User: The target is an N-acetyltransferase from Flavobacteriaceae.

Target sequence: MGVSETTYLSFLTKKDARSLSSLMVSNKERFQRYFPKTLAQNLSVLDSETYIKNKAKERTDKTEFTFAIKETTSQLVAGLVILKDIDWNNKEGELAYCIGSNFEGKGLMKKAISEVSKIAFSKLQFSTLKIIVHKTNTASIRVAEKTGFIWKKTLLQEYTPPGESPMDMELYELERNN

Starting minibinder: MEEDEIDELQDRIPRLAIELAPRLRPGDTFEFDFGPLATVRVSADNDGFAITILPNSDDPAELREMIEALEEAIEERQ

In silico complex, binder last:
Amino acid sequence: MGVSETTYLSFLTKKDARSLSSLMVSNKERFQRYFPKTLAQNLSVLDSETYIKNKAKERTDKTEFTFAIKETTSQLVAGLVILKDIDWNNKEGELAYCIGSNFEGKGLMKKAISEVSKIAFSKLQFSTLKIIVHKTNTASIRVAEKTGFIWKKTLLQEYTPPGESPMDMELYELERNN
Amino acid sequence: MEEDEIDELQDRIPRLAIELAPRLRPGDTFEFDFGPLATVRVSADNDGFAITILPNSDDPAELREMIEALEEAIEERQ
């Protein structure tokens, strides 16, 4: 059992505000391109307190679900998995995810995406999950592939990072089996 | 004061799930839930374990049932 490297999936709570803001500030450059809104909402402890309250309301309203990846030993936030852009009529949603640099390369996001996918299918009755990533984001592509997502198509000019031109994104999908 | 009790009960759940995880054999799964997002799940494979702690409840009775289920699972795996 790799207890020292083990993480758990949970919701953000008010006790996480300092850990979350520290994660975001220390990974600012890595998160700016694909998570600019999440980053901007977590640049201080007070920002993160507000963010956590907002995410709890979104969960209650079923408009978006934000999960935290936390270390078992410290209970510090290592990363986020966000189920967003939900279409309840078609039971579809997009997974976006980020992890701190200190937690990369350990299979932690693969495990988290697998668990969130199970929750979405079995507990929230989703039919389809989507991952939308740039072709050069090979780490995120590997996570999608290792969790069973299948490439579907290129979405032309899907995303415009802050201060950049629109870029094409790759659509990966996972369908509920049953 | 009920909020302090709920916070205390919710704090116990992660500690118990973390204690249970190393007692599972590869292929074992523990799960206890009341419904969507009111669940605790611990599973193990050959590479380690996965823990999900979503005690999305403000009901002390539901939280106590989760705690009791976790305590029983720990005891069964002494």
């Amino acid at each position: 059992m790799g207890v020292s490297e083990t993480t758990y999936l949970s919701f953000l709570t008010k006790k996480d505000a300092r850990s979350l803001s520290s994660l975001m500030v220390s990974n600012k450059e890595r998160f700016q391109r694909y998570f600019p809104k999440t980053l901007a909402q977590n640049l201080s402890v007070l920002d993160s307190e507000t963010y956590i309250k907002n995410k709890a309301k979104e969960r209650t309203d079923k408009t978006e679900f934000t999960f935290a990846i936390k270390e078992t030993t410290s209970q510090l936030v290592a990363g986020l998995v966000i189920l967003k852009d939900i279409d309840w009529n078609n039971k579809e949603g997009e997974l976006a995810y980020c992890i701190g640099s200190n937690f990369e390369g350990k299979g932690l996001m693969k495990k988290a995406i697998s668990e969130v996918s199970k929750i979405a299918f079995s507990k929230l009755q989703f039919s389809t999950l989507k991952i939308i990533v740039h072709k050069t984001n090979t780490a995120s592509i590997r996570v999608a592939e290792k969790t069973g997502f299948i490439w579907k198509k290129t979405l032309l000019q899907e995303y415009t990072p802050p201060g950049e031109s629109p870029m094409d994104m790759e659509l990966y999908e996972l369908e509920r089996n049953n | 004061m009920e909020e302090d009790e709920i916070d205390e009960l919710q704090d116990r759940i992660p500690r118990l799930a973390i204690e249970l995880a190393p007692r599972l054999r590869p292929g074992d799964t523990f799960e206890f839930d009341f419904g969507p997002l009111a669940t605790v799940r611990v599973s193990a494979d050959n590479d380690g374990f996965a823990i999900t702690i979503l005690p999305n409840s403000d009901d002390p009775a539901e939280l106590r049932e989760m705690i009791e289920a976790l305590e029983e699972a720990i005891e069964e795996r002494q």

All structures and binding outcomes here are predictions from modelling, not measurements.

The first mutant changes the binder's Leu37 to Arg and Ser43 to Glu. Leu37, in a loop, nestles among the target's Phe11, Arg59, Phe65, Phe67 and Leu124; Ser43 has no lasting contact. Does binding drop?

Reply: Yes, it is predicted to drop, so the start remains the running best. Arg37 leaves that largely hydrophobic patch, Glu43 sits near the target's like-charged Glu115, and binder Asn56 loses target Phe11. Either mutation could be responsible.

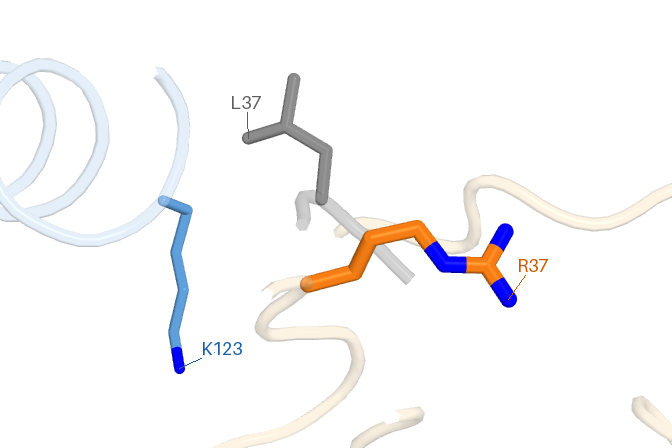
Leu37 to Arg near target Lys123, with the old binder laid onto the new pose, the old side chain gray, the new orange and target residues blue. Throughout, dashed lines are the polar contacts of just the one model drawn; a bond that most other predictions lack is treated as absent in the text.

User: What does Pro36 to Ala do? This loop proline rests against target Lys123.

Reply: Nothing, by prediction. Ala36 only grazes Lys123, suggesting that the proline's contact contributes little.

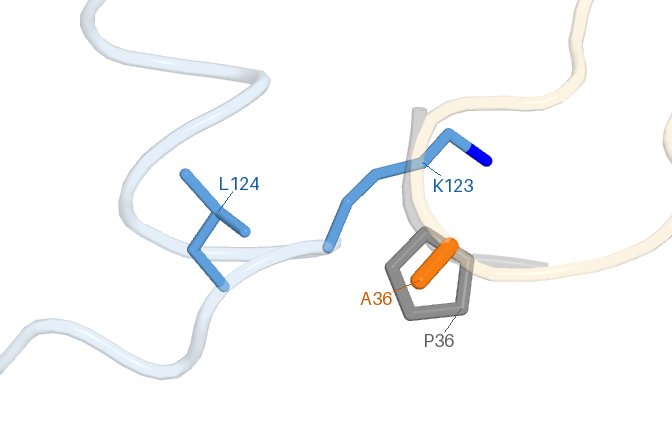
Pro36 to Ala, with target Lys123 and Leu124.

User: How do Pro36 to Thr and Ile51 to Gln affect recognition? Ile51, in the third strand, lies against target Tyr8 and pairs backbones with Leu9.

Reply: Predicted recognition looks essentially the same. Thr36 brushes target Lys123 and Leu124, and binder Leu54 loses target Ile119. Gln51 keeps both of the isoleucine's interactions, probably because backbone pairing doesn't require a particular side chain.

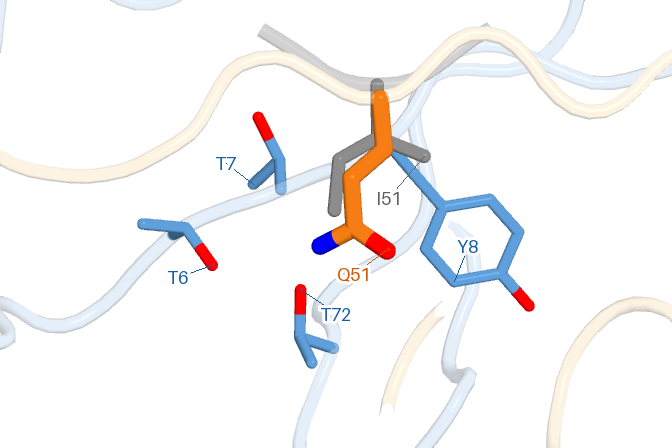
Ile51 to Gln, with target Thr6, Thr7, Tyr8 and Thr72.

User: Is affinity lost or gained with Pro22 to Lys, Glu31 to Lys and Asp47 to Leu? Only Glu31, in the first strand, has a steady contact, a salt bridge to target Lys123.

Reply: The mutant loses predicted affinity. Lys31 gives up the bridge, Lys22 finds no partner and Leu47 skims target Glu5. New contacts from binder Glu3 to target Lys14 and binder Phe49 to target Thr72 don't compensate. The charge reversal is a plausible cause, though it isn't isolated.

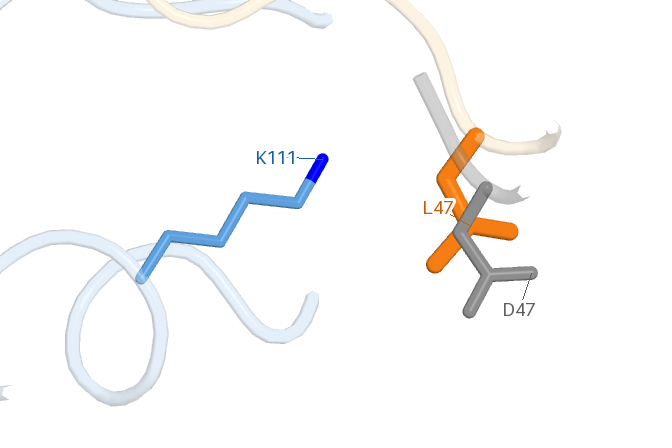
Asp47 to Leu, with target Lys111.

User: What happens with Ala50 to His and Leu54 to Val, both in the third strand? Ala50 grazes target Glu115, while Leu54 sits against Ser10, Phe11, Phe67 and Ile119.

Reply: Modelled binding gets weaker, and the pose shifts. His50 brushes target Thr6, and Val54 meets Leu9 and Ile119 but neither phenylalanine. The strand finds some new contacts, but the binder's Glu31 bridge, Ile18 packing and Ile53 hydrogen bond to target Ser10 disappear. Valine may be too short, or histidine too bulky.

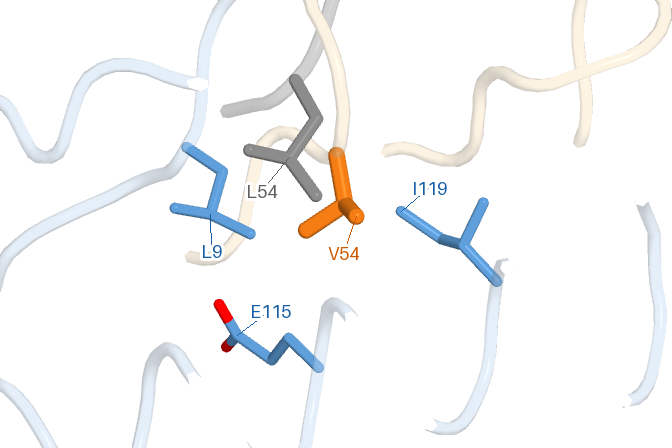
Leu54 to Val, with target Leu9, Glu115 and Ile119 and the old binder laid onto the new pose.

User: Gly48, in the same strand, has no stable target contact. Does Gly48 to Thr lower binding?

Reply: Yes, predicted binding drops. Thr48 just reaches target Gly2, and binder Thr52 loses its hydrogen bond to target Glu115. A branched side chain may disturb the strand here.

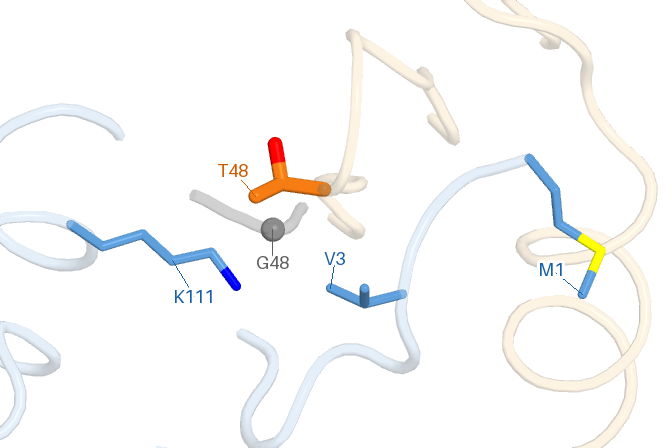
Gly48 to Thr, with target Met1, Val3 and Lys111.

User: Sum up Glu31 to Asp, Leu37 to Ser and Leu54 to Arg. These alter the partner of target Lys123 and the leucines that meet Phe11 and Phe67.

Reply: A steep predicted decline. The binder cannot be placed reliably, so there are no new contacts to read. Putting polar and charged groups against a hydrophobic surface is the likely problem, though the shorter acid could contribute.

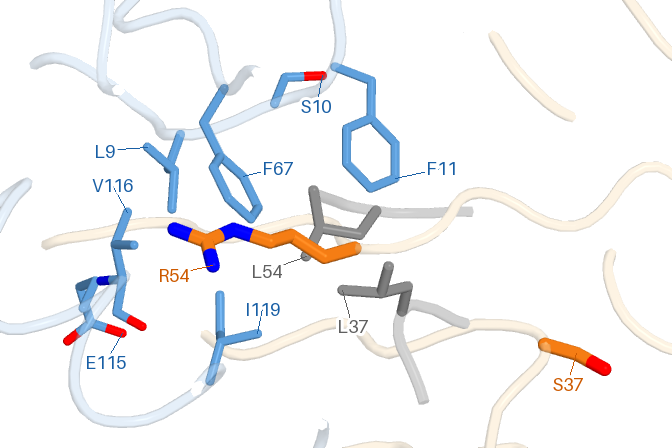
Leu54 to Arg and Leu37 to Ser laid onto the earlier pose, with target residues including Phe11, Phe67 and Ile119.

User: What does Asp7 to Gln do for recognition? Asp7, in the first helix, lightly touches target Lys14.

Reply: Recognition is essentially unchanged in the model. Gln7 leans on target Lys15 instead, apparently an even exchange.

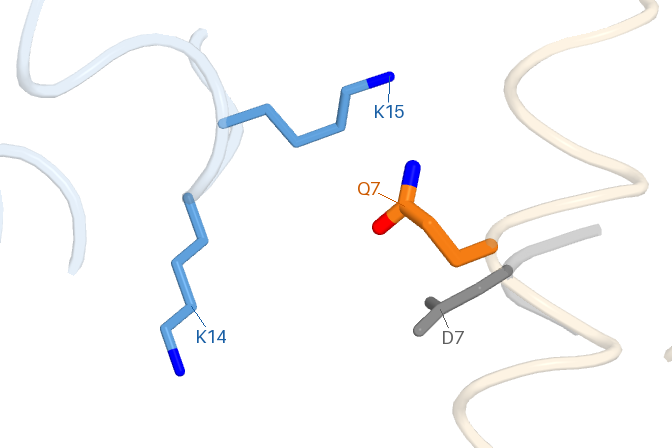
Asp7 to Gln, with target Lys14 and Lys15.

User: Does Pro55 to Asp lose or gain affinity? This loop residue follows the third strand and has no firm hold on the target.

Reply: It gains predicted affinity and becomes the running best. Asp55 only grazes target Phe11, and binder Asn56 loses its contact there, so the contacts don't explain the gain.

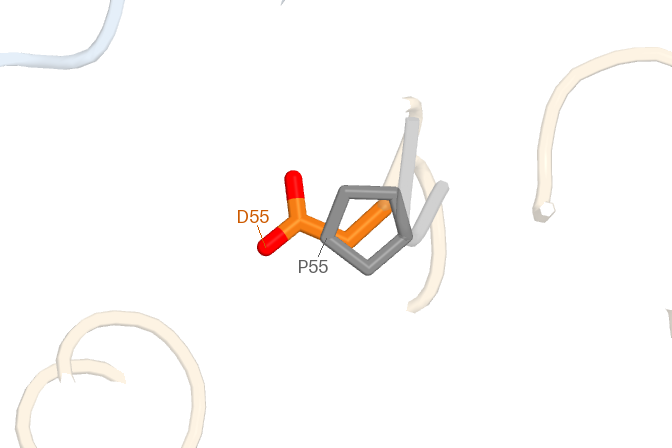
Pro55 to Asp, with no target residue close enough to draw.

User: What if we add Ala61 to Asp, at a second-helix position without steady target contact?

Reply: Predicted binding is roughly unchanged, so the mutation isn't kept. Asp61 finds no partner, and a new salt bridge from binder Arg41 to target Glu115 brings no evident benefit.

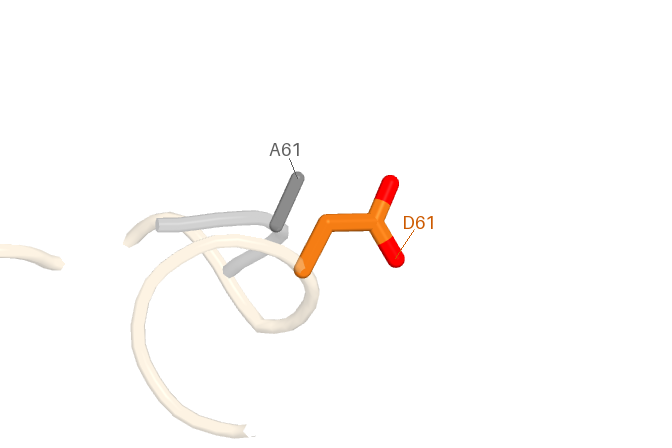
Ala61 to Asp, with no target residue near enough to show.

User: Take Pro14 to Ile, Phe49 to Ala and Thr52 to Ile. Pro14, in the first helix, touches target Tyr8; in the third strand, Phe49 rests on target Glu5 and Thr52 hydrogen-bonds to Glu115. Does binding drop?

Reply: No, it is predicted to climb, and all three join the running best. Ile14 stays on Tyr8. Ala49 still touches Glu5, now joined by binder Ile51, and its backbone hydrogen-bonds to target Glu5 and Lys111. Ile52 trades its hydrogen bond for packing against target Leu9 and Glu115. Less bulk at 49 may let the strand settle closer, and isoleucine generally suits a helix better than proline, but the credit can't be divided.

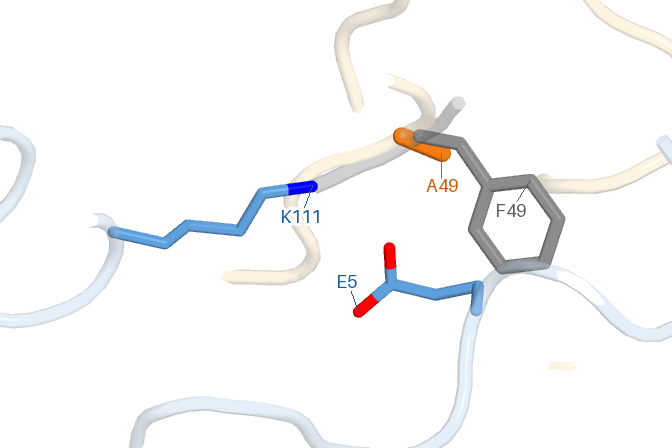
Phe49 to Ala, with target Glu5 and Lys111.

User: Give a brief verdict on Ile14 to Asn, Leu37 to His and Leu54 to Ser. Ile14 meets target Tyr8, Leu37 meets Phe11, Arg59, Phe65 and Leu124, and Leu54 meets Ser10, Phe11, Phe67 and Ile119.

Reply: A large predicted decline. Asn14 merely skims target Tyr8 and Gln75, His37 disengages, and Ser54 keeps only Phe11. Binder Pro36 and Thr39 also leave target Lys123. New backbone bonds to target Val3 and Phe11 apparently cannot replace the lost hydrophobic packing.

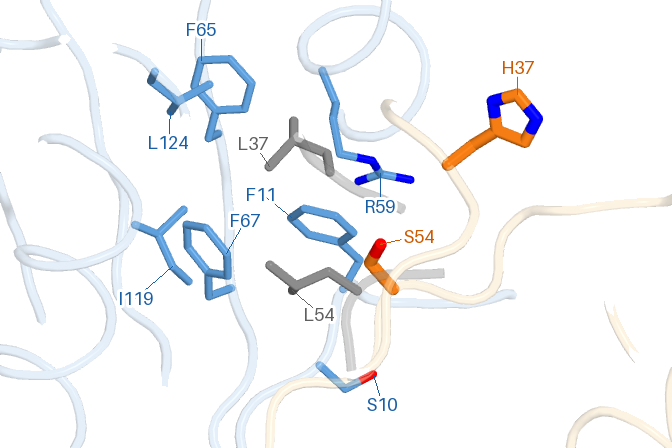
Leu54 to Ser and Leu37 to His, with target residues including Phe11, Phe65, Phe67 and Leu124.

User: How does recognition respond to Thr39 to Gly and Ala50 to Ser? Thr39, in the second strand, lies against target Lys123, and Ala50 now rests against Glu115.

Reply: Predicted recognition improves, making this the running best. Ser50 hydrogen-bonds to Glu115, and binder Ile52 reaches target Ile119. Gly39 and Pro36 come away from Lys123, and Leu37 from target Arg59. A small hydroxyl beside a carboxylate plausibly helps, although Gly39 may share the credit.

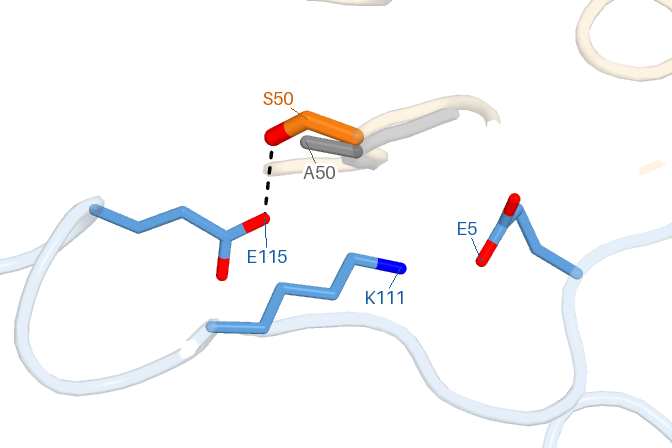
Ala50 to Ser, with target Glu5, Lys111 and Glu115.

User: Is affinity lost or gained with Ala44 to Arg, Gly48 to Ser and Gln78 to Arg? Gly48 grazes target Glu5; the others have no lasting contact.

Reply: Neither, by prediction, so none is kept. Arg44 lies against target Val3, Ser48 brushes Val3 and Glu5, and Arg78 stays free. Binder Asp7 bridges to target Lys14 and Pro36 returns to Lys123, while Pro22 loses a backbone bond to target Gly2. These changes may cancel.

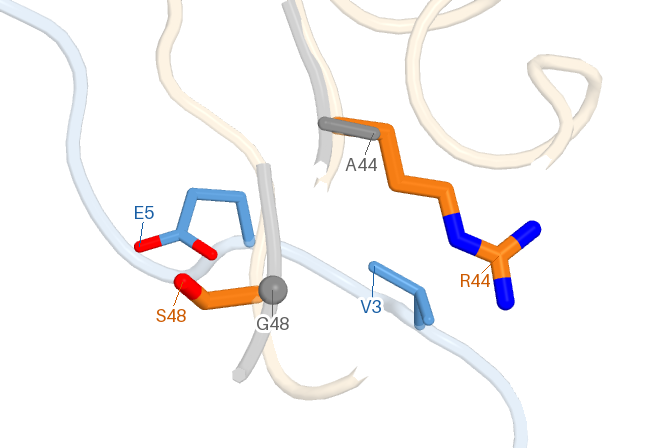
Gly48 to Ser and Ala44 to Arg, with target Val3 and Glu5.

User: What happens with Arg23 to Trp, Leu37 to Ser and Leu54 to Met? Arg23, in the first helix, skims target Gly2; Leu37 contacts Phe11, Phe65 and Leu124, and Leu54 contacts Phe11 and Phe67.

Reply: Modelled binding gets much weaker. Trp23 rests on target Met1, Ser37 hardly reaches Phe11, and Met54 keeps Phe11 but swaps Phe67 for Ile119. Since methionine is still hydrophobic, serine is the likelier culprit, though that remains an inference.

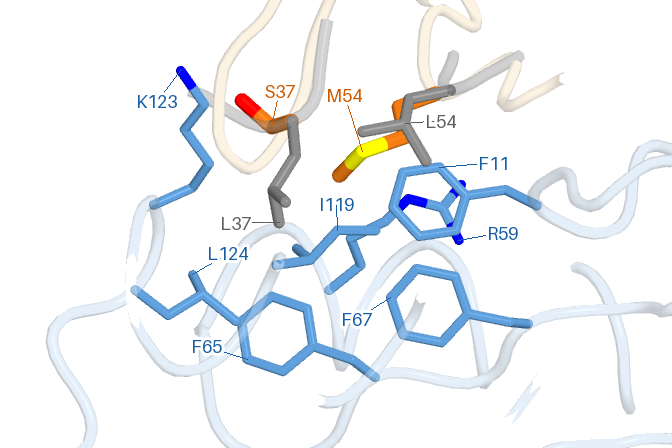
Leu54 to Met and Leu37 to Ser, with target residues including Phe11, Phe65, Phe67 and Ile119.

User: Does Asn46 to Asp, at a loop position with no steady contact, reduce binding?

Reply: No, predicted binding holds steady. Asp46 doesn't engage the target either, which probably explains why the charge matters little.

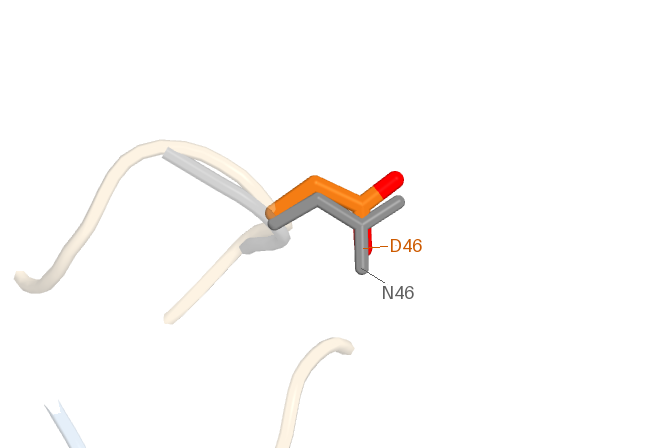
Asn46 to Asp, with no target residue within drawing range.

User: What is the effect of Ala44 to Arg alone? This second-strand alanine makes no lasting target contact.

Reply: None, in the prediction. Arg44 hydrogen-bonds to the backbone of target Val3, but a bond to this probably flexible end of the chain seems to add little.

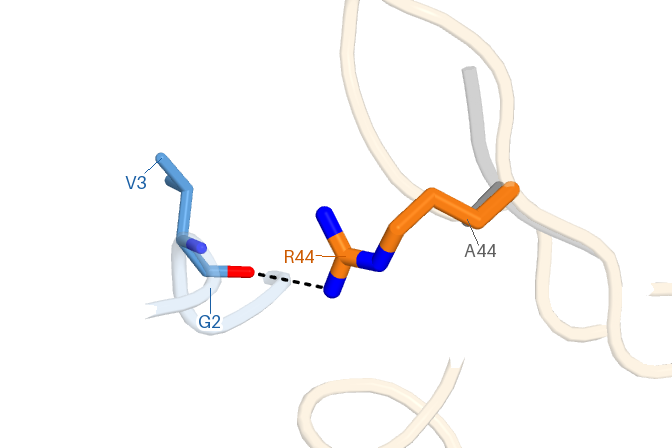
Ala44 to Arg, with target Gly2 and Val3.

User: Which design is best overall, and what does this target want?

Reply: The best carries Pro14 to Ile, Thr39 to Gly, Phe49 to Ala, Ala50 to Ser, Thr52 to Ile and Pro55 to Asp. It is predicted to bind far better than the start, with a confidently modelled interface.

Final sequence: MEEDEIDELQDRIIRLAIELAPRLRPGDTFEFDFGPLAGVRVSADNDGASIIILDNSDDPAELREMIEALEEAIEERQ

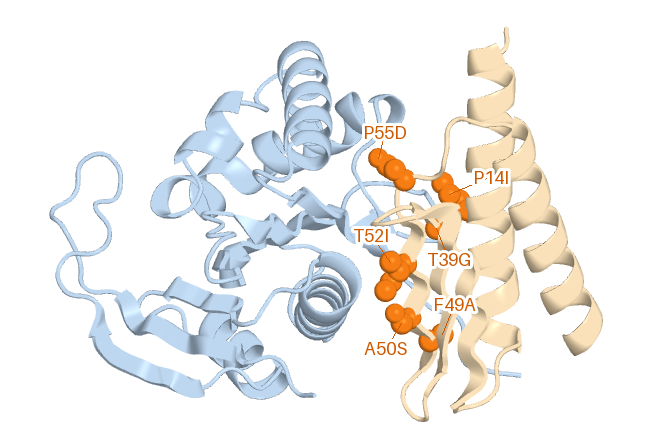
The final complex, with the target pale blue, the binder pale orange and side chains that differ from the start as orange spheres.

The predictions favor a binder strand whose backbone, at Ile51 and Ile53, pairs with target Leu9. Along it, they favor small Ala49 by target Glu5 and Lys111, a hydroxyl at 50 for Glu115, and hydrophobic Ile52 against Leu9 and Ile119, though these arrived alongside other mutations. Binder Ile14 and Ile18 cover target Tyr8, while acidic Asp11, Glu31 and Asp33 meet target Lys15 and Lys123. Asp55 is favored for unclear reasons.

Above all, the predictions favor keeping the binder's Leu37 and Leu54 against target Phe11, Phe65, Phe67 and Leu124. Neither is mutated alone, but every mutant replacing one fares worse, and those replacing both fare far worse. The models argue against polar or charged residues there, against threonine at 48, and more tentatively against a positive charge at 31.